Engineer: The target is a bacterial IrrE N-terminal-like domain-containing protein.

Target sequence: MTTKSIISAALKLRREYGNIYNLIRDKGIILKYVDLDSSIRGLSVDNVIFINSSISSFEKEFVIAHEVGHYEFHDDSIRQFSKIEAFKGSREETQANLFATIFLQAKYKDCDNNDEIQKIINYVWCNYLNFK

Starting minibinder: MEKEVKKLAKQLVRGEITPKEIAKKIRKAYPSLSPIMAQVILAFVGADDPELYKAIMKYLKKKGLSDSPEEKIIDTIFKVLRR

Computed backbone of the complex, before any changes:
């Protein structure tokens, strides 16, 4: 999958479904909230997405969209979204972050070093979206 | 292996240990278990949903992990929880 093909697909799915919850419902994706290990944001197994119940509401939406990216573009693997994941994660993790950023229409904005999700969004903008 | 997991699952049902505790004890007892599979066990135990058992078993079969330690652990827990 190329960067441009992921962007195009994310925009198409955004137009078709409007929000991530409509998408997961229509795709038959099972969403569950579970108290996972504190270092883990989410986990995907087959068509099931587990979201750590301990994360914030904003983080939950981004993590859900990240896992949907795996469902749309990656094989049937077990994957986890770690709270300690570096910006130089695997190619598939980066593609999932790109999908989530585009689908949610998340914007680049100045943030401090403690806003981990915004740092991921900013990284996507700087490295894949031709931020100036 | 099944005897140890069955004992832990009975402790879970009796409220003597939590979902996080059983996942930790299983990971310690079976150090060859991958960190990701330990999270799957925690998620399965914590969600308490029969549809997740089916999804997990389908996934393990697709990956050629039938009769694996992972499958036996999850199956043993499911059978205790169902009772």
């Amino acid at each position: 999958m190329t960067t441009k093909s992921i962007i195009s697909a994310a925009l198409k799915l955004r137009r078709e479904y409007g929000n991530i919850y409509n998408l997961i419902r229509d795709k038959g994706i099972i969403l569950k909230y579970v108290d996972l290990d504190s270092s883990i944001r989410g986990l995907s197994v087959d068509n099931v997405i587990f979201i750590n119940s301990s994360i914030s509401s904003f983080e939950k939406e981004f993590v859900i969209a990240h896992e949907v990216g795996h469902y749309e573009f990656h094989d049937d693997s077990i994957r986890q979204f770690s709270k300690i994941e570096a910006f130089k994660g695997s190619r598939e993790e980066t593609q999932a972050n790109l999908f989530a950023t585009i689908f949610l229409q998340a914007k680049y904005k100045d943030c401090d070093n403690n806003d981990e999700i915004q740092k991921i969004i900013n990284y996507v903008w700087c490295n894949y979206l031709n931020f100036k | 292996m099944e005897k140890e997991v069955k004992k832990l699952a009975k402790q879970l049902v009796r409220g003597e240990i939590t979902p996080k505790e059983i996942a930790k004890k299983i990971r310690k007892a079976y150090p060859s278990l991958s960190p990701i599979m330990a999270q799957v066990i925690l998620a399965f135990v914590g969600a308490d949903d029969p549809e997740l058992y089916k999804a997990i078993m389908k996934y393990l079969k697709k990956k050629g992990l039938s009769d694996s330690p992972e499958e036996k652990i999850i199956d043993t827990i499911f059978k205790v929880l169902r009772r």

Every structure and outcome discussed here comes from computational prediction, not from measurement.

What happens in the first step, Gly46 to Trp in the binder's third helix?

Analyst: That variant scores below the starting design, which remains the reference, meaning the best design so far. Gly46 only grazes the target's Val34, and with tryptophan there the binder cannot be placed reliably. Glycine has no side chain, so a plausible reading is that a rigid double ring needs more room than this spot offers.

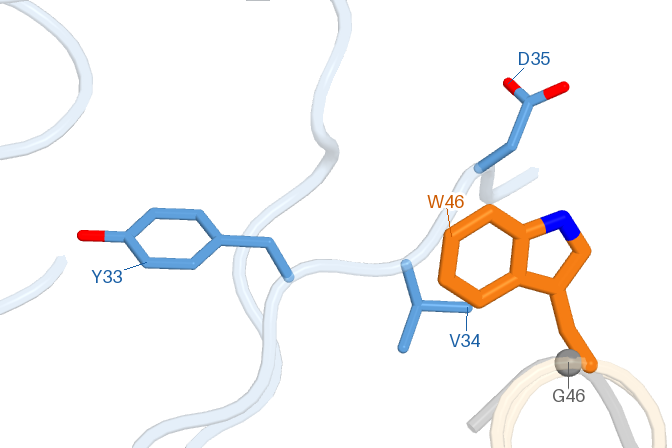
Gly46 to Trp, with the old residue in gray, the new one in orange, and the target's Tyr33, Val34 and Asp35 in blue. Only one of the repeated predictions is pictured each time, with dashes for its possible hydrogen bonds; the text follows the consensus of the predictions, so the two can differ.

Engineer: What about Lys20 to Tyr in the second helix, together with Ala47 to Tyr in the third?

Analyst: The pair is expected to give a much weaker binder. In the reference, Lys20 lies against the target's Asp35, forms a salt bridge with it and donates a hydrogen bond to the backbone of Leu36. Ala47 brushes the target's Val34 and Phe50. The variant has no dependable bound structure. Losing the positive charge or crowding the alanine's space could each hurt, and this step cannot separate them.

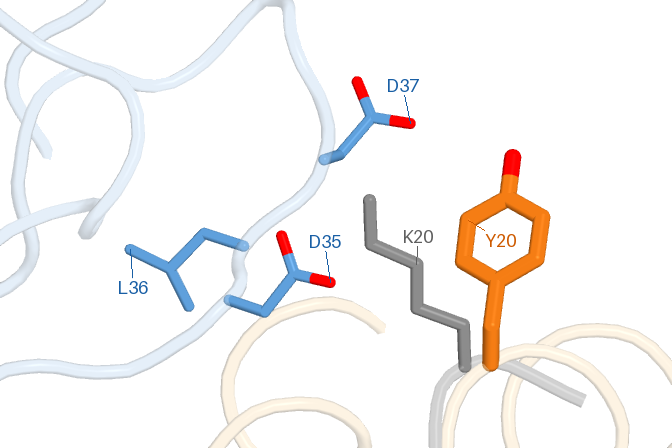
Lys20 to Tyr, shown with the target's Asp35, Leu36 and Asp37.

Engineer: How does Leu52 to Tyr fare, in the fourth helix?

Analyst: It scores below the reference. Leu52 rests on the target's Lys32, Val48 and Phe50, all in strands. Tyrosine keeps the last two and trades Lys32 for Val45. Elsewhere, the binder's Ile36 gains contact with the target's Gln80, but the binder's Tyr59 loses both its contact with the target's Val45 and a hydrogen bond to the backbone of Ile78. The larger ring seems to fit at the expense of Tyr59.

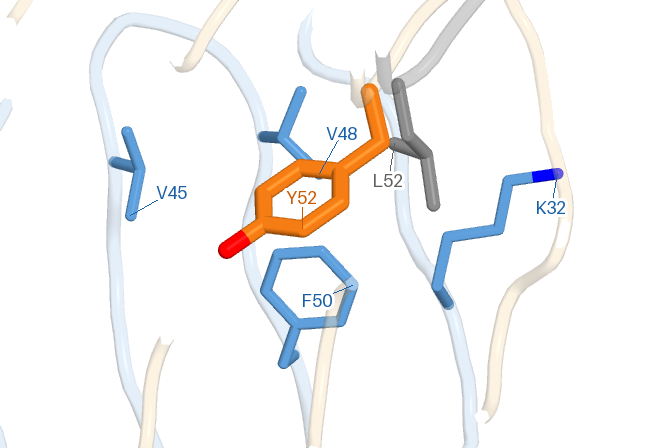
Leu52 to Tyr among the target's Lys32, Val45, Val48 and Phe50.

Engineer: And Ala47 to Leu on its own?

Analyst: A weaker binder is expected. Alanine's light touch on the target's Val34 and Phe50 gives way to an uncertain binding mode. Those hydrophobic neighbors should suit leucine chemically, so I suspect its size is the difficulty.

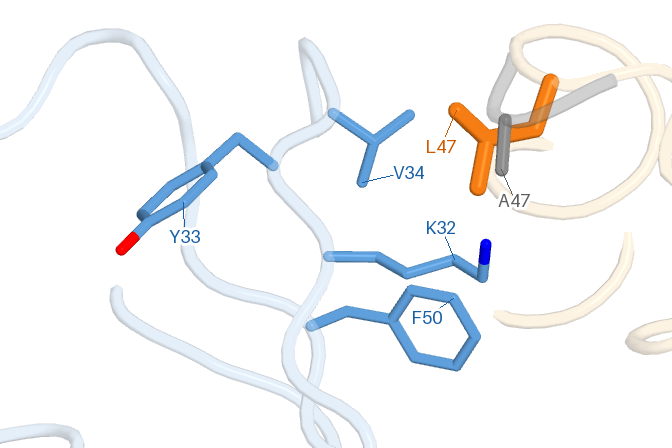
Ala47 to Leu beside the target's Lys32, Tyr33, Val34 and Phe50.

Engineer: The next step combines Ile36 to Arg and Ala43 to Leu, both in the third helix. What comes of it?

Analyst: It scores far below the reference. Ile36 normally meets the target's Ile78, and Ala43 sits against its Phe50. The variant's placement is too uncertain to read contacts from. Arginine brings charge to a hydrophobic contact, while leucine adds bulk where a methyl group already reaches the target. Either or both could be responsible.

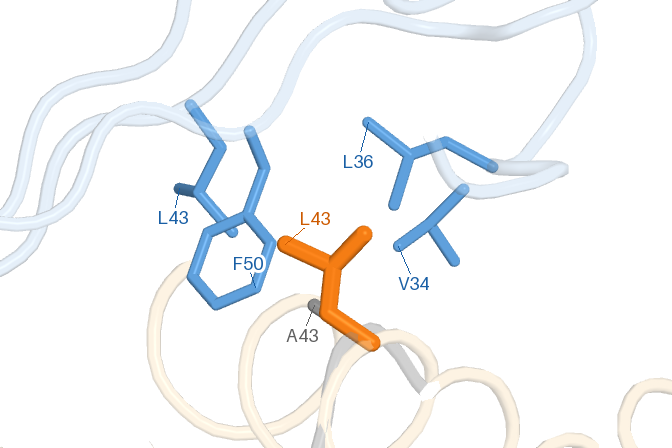
Ala43 to Leu, overlaid on the reference pose, with the target's Val34, Leu36, Leu43 and Phe50.

Engineer: What does Lys20 to Trp do as a single replacement?

Analyst: The result is expected to be a weaker binder. Tryptophan cannot reproduce lysine's salt bridge to the target's Asp35, and no trustworthy pose emerges. That target loop also carries Asp37, so a flexible, positive side chain probably suits it better than a neutral aromatic one. This also fits the earlier variant containing Tyr20.

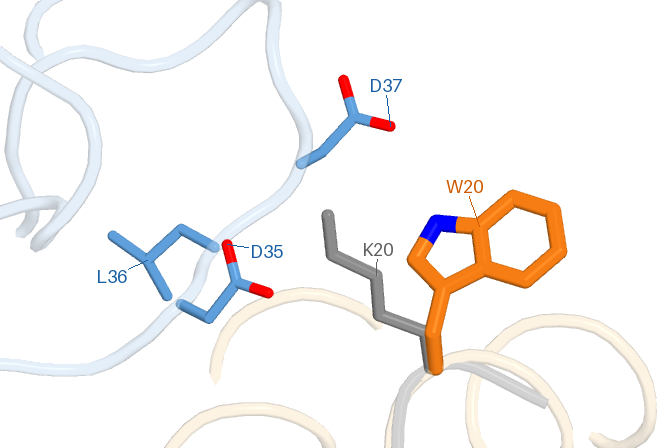
Lys20 to Trp, placed on the reference pose, near the target's Asp35, Leu36 and Asp37.

Engineer: How about Met37 to Leu in the third helix, with Tyr59 to Arg in the fourth?

Analyst: Together they score far below the reference. Met37 hardly reaches the target's Ile78, whereas Tyr59 lies against the target's Val45, Asp76, Ser77 and Ile78 and hydrogen bonds to the Ile78 backbone. The prediction does not settle on a complex for the variant. Losing the well-seated ring is the likelier cause, though neither replacement is tested alone.

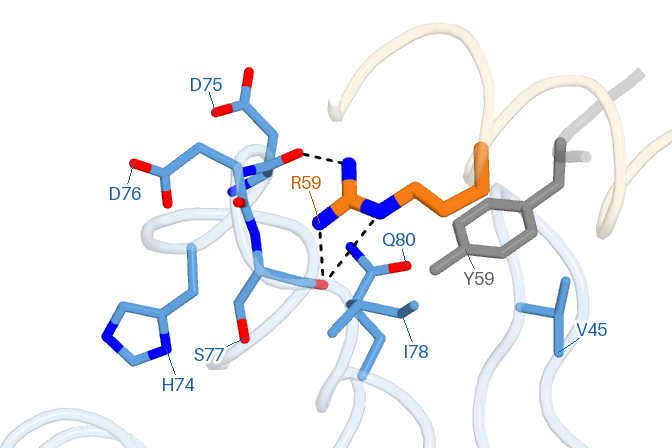
Tyr59 to Arg, with target residues including Val45, Asp76, Ser77 and Ile78.

Engineer: What is the prediction for Gln39 to Phe, in the third helix?

Analyst: It is expected to be a much weaker binder. Gln39 sits at the edge of contact with the target's Leu36, Asp37, Ile40, Leu43 and Gln80, and the phenylalanine variant cannot be positioned with confidence. Light contacts need not mean spare room. A flexible, polar side chain may fit these mixed surroundings where a stiff, nonpolar ring does not.

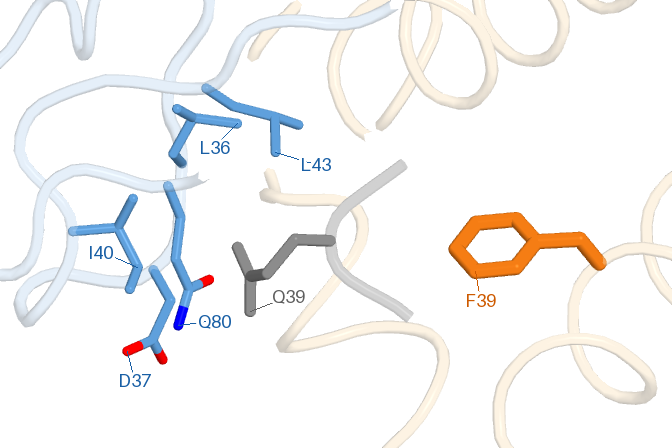
Gln39 to Phe, superimposed on the reference pose, amid the target's Leu36, Asp37, Ile40, Leu43 and Gln80.

Engineer: What about Gly46 to Gln in the third helix, together with Lys62 to Arg in the fourth?

Analyst: This variant scores above the reference and takes its place, so both replacements carry forward. Where glycine only grazed the target's Val34, Gln46 rests against Val34 and Asp35 and hydrogen bonds to the Asp35 backbone. Lys62 has salt bridges to the target's Asp46 and Asp76, while Arg62 here simply lies against Asp76.

Other binder residues adjust too. Ile36 gains the target's Leu43 and Gln80, and Gln39 hydrogen bonds to the Asp37 backbone. Meanwhile, the binder's Lys20 loses its hydrogen bond to the target's Leu36, and Leu52 and Tyr59 leave the target's Lys32 and Val45, respectively. Glutamine may be slim and flexible enough to fit where tryptophan fared poorly, but the gain can only be assigned to the pair.

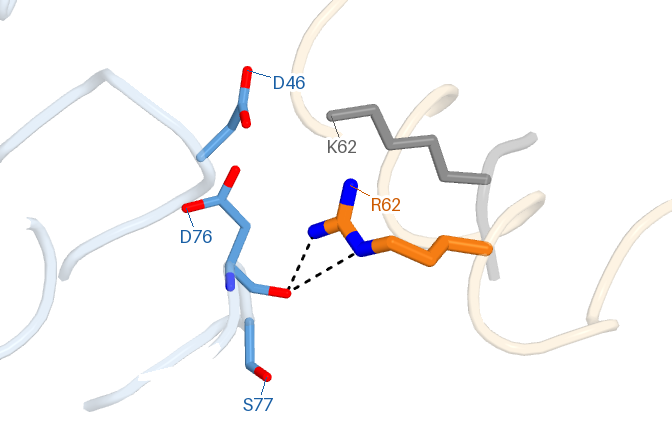
Lys62 to Arg beside the target's Asp46, Asp76 and Ser77.

Engineer: From there, what follows from Ala43 to Arg in the third helix, plus Lys58 to Arg in the fourth?

Analyst: The design is expected to be a far weaker binder. In the reference, Ala43 contacts the target's Phe50, and Lys58 lies against the target's Asp46 and forms a salt bridge with it. The variant yields no reliable complex. I suspect position 43, where a small hydrophobic residue becomes long and charged, but this step alone cannot establish that.

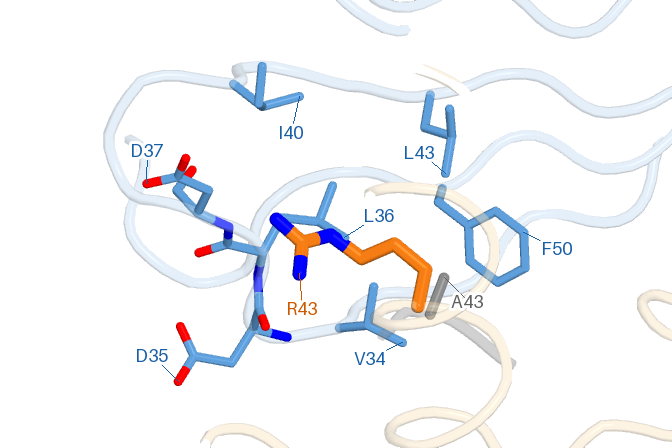
Ala43 to Arg, overlaid on the reference pose, with target residues including Val34, Leu36, Leu43 and Phe50.

Engineer: How does Leu52 to Lys compare?

Analyst: It scores far below the reference. Both the leucine in this reference and the new lysine touch the target's Phe50, so the contacts do not explain the drop. One possibility is the cost of holding a charged group near a hydrophobic patch, partly away from water.

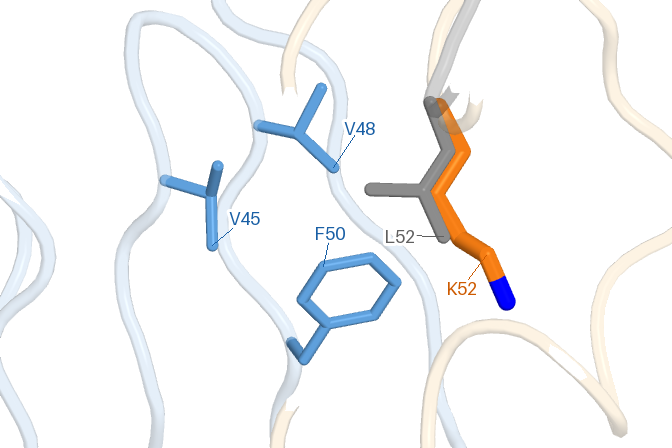
Leu52 to Lys with the target's Val45, Val48 and Phe50.

Engineer: What does Ala55 to Ser do, in the fourth helix?

Analyst: A far weaker binder is expected. Ala55 lightly touches the target's Val45, Asp46 and Val48, and the serine variant has no dependable pose. Such faint contacts do not explain so large a loss, though a hydroxyl beside the valines may lack a hydrogen bond partner.

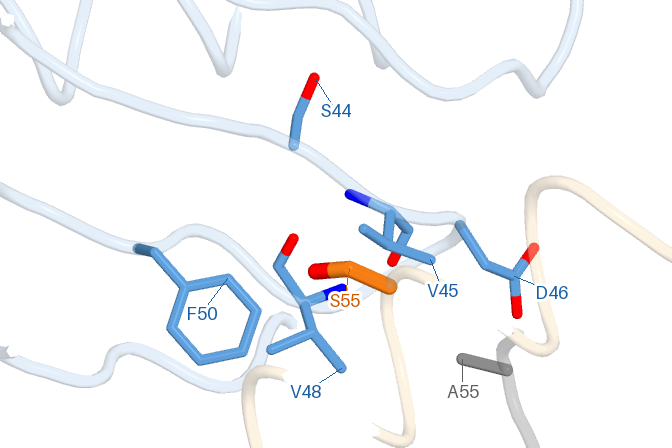
Ala55 to Ser, laid onto the reference pose, with target residues including Val45, Asp46 and Val48.

Engineer: And Lys20 to Arg?

Analyst: It scores about level with the reference, so Lys20 stays. Arginine keeps the salt bridge to the target's Asp35, adds one to Asp37 and hydrogen bonds to the Leu36 backbone. The binder's Gln39 also comes against Asp37. These extra contacts bring no clear advantage. Set beside the aromatic replacements, this suggests that a flexible positive side chain is what matters here, and either one serves.

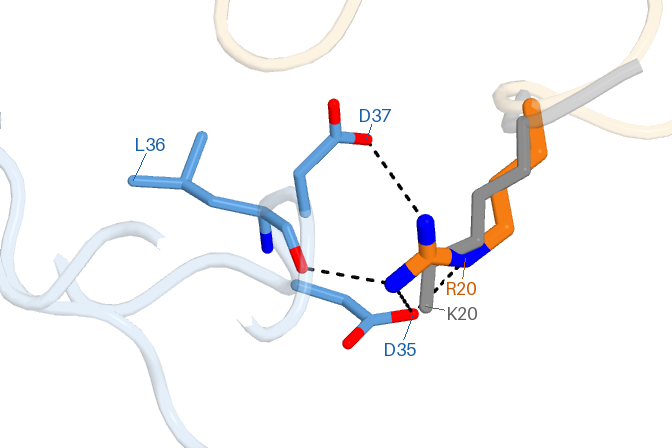
Lys20 to Arg near the target's Asp35, Leu36 and Asp37.

Engineer: What happens with Lys58 to Arg by itself?

Analyst: It is expected to make a stronger binder, and it becomes the reference. Arg58 keeps lysine's packing and salt bridge with the target's Asp46 and adds a hydrogen bond to Asn47. Along the same helix, Leu52 regains the target's Lys32, Ala55 meets Asp46, and Tyr59 returns to Val45. The benefit may lie in how the whole helix sits. It also points to Ala43 to Arg as the harmful half of the earlier pair.

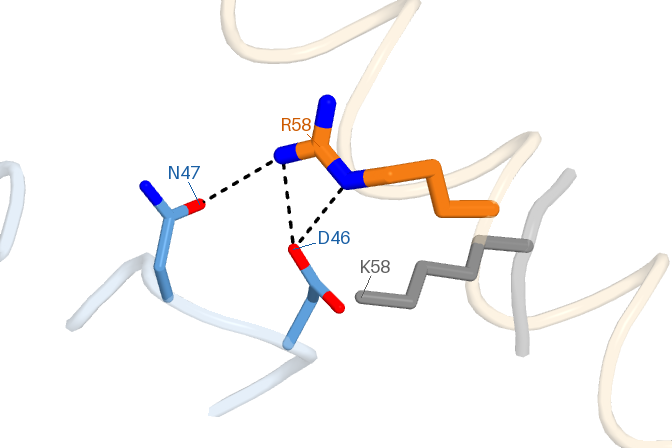
Lys58 to Arg with the target's Asp46 and Asn47.

Engineer: With Arg58 in the reference, how does Leu52 to Val fare?

Analyst: It scores above the reference and is carried forward. Valine touches the same target residues as leucine: Lys32, Val48 and Phe50. The binder's Arg58 and Arg62 lose their packing against the target's Asp46 and Asp76, respectively, so the contacts offer no clear reason for the gain. Given the tyrosine and lysine results, a compact hydrophobic side chain probably fits this patch best.

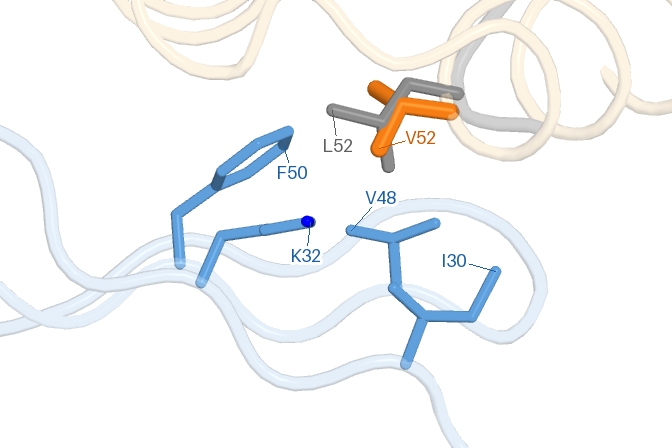
Leu52 to Val among the target's Ile30, Lys32, Val48 and Phe50.

Engineer: What about Arg58 to Ala?

Analyst: It scores about the same as the reference, which keeps Arg58. Alanine gives up the salt bridge to the target's Asp46 and the hydrogen bond to Asn47, and makes no lasting contact of its own. Those bonds therefore look dispensable, at least with Val52 present, and are a doubtful explanation for arginine's advantage over lysine.

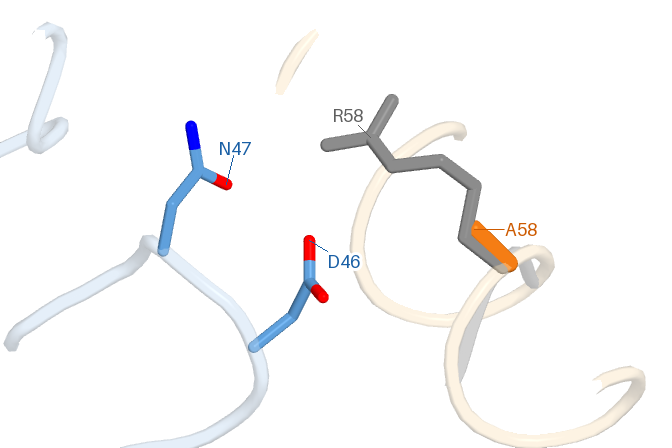
Arg58 to Ala beside the target's Asp46 and Asn47.

Engineer: Which design is best overall?

Analyst: The one with Gly46 to Gln, Leu52 to Val, Lys58 to Arg and Lys62 to Arg. It is expected to be a far stronger binder than the start, and its interface is predicted with confidence.

Final sequence: MEKEVKKLAKQLVRGEITPKEIAKKIRKAYPSLSPIMAQVILAFVQADDPEVYKAIMRYLKRKGLSDSPEEKIIDTIFKVLRR

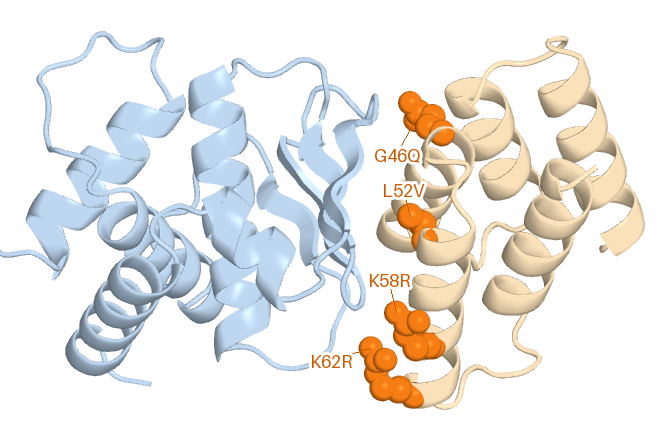
The final complex, with the target in pale blue, the binder in pale orange and the changed side chains as orange spheres.

Engineer: What does this target want from a binder?

Analyst: The predictions favor a close-fitting hydrophobic center on the binder's third and fourth helices. Ile36 and Val40 cover the target's Leu43 and Ile78, Leu42 meets its Leu36, Ala43 and Val52 meet its Phe50, and the Tyr59 ring spans its Val45 and the loop from Asp76 to Ile78.

Around that center they favor flexible polar residues. The binder's Gln39 and Gln46 hydrogen bond to the target's backbone, Asp49 pairs with the target's Lys32, and Arg62 pairs with its Asp46 and Asp76. Binder position 20 takes lysine or arginine, and position 58 takes arginine or alanine.

They disfavor aromatic rings at binder positions 20, 39, 46 and 52, added bulk at 47 and probably 43, lysine at 52, and even the small hydroxyl of serine at 55.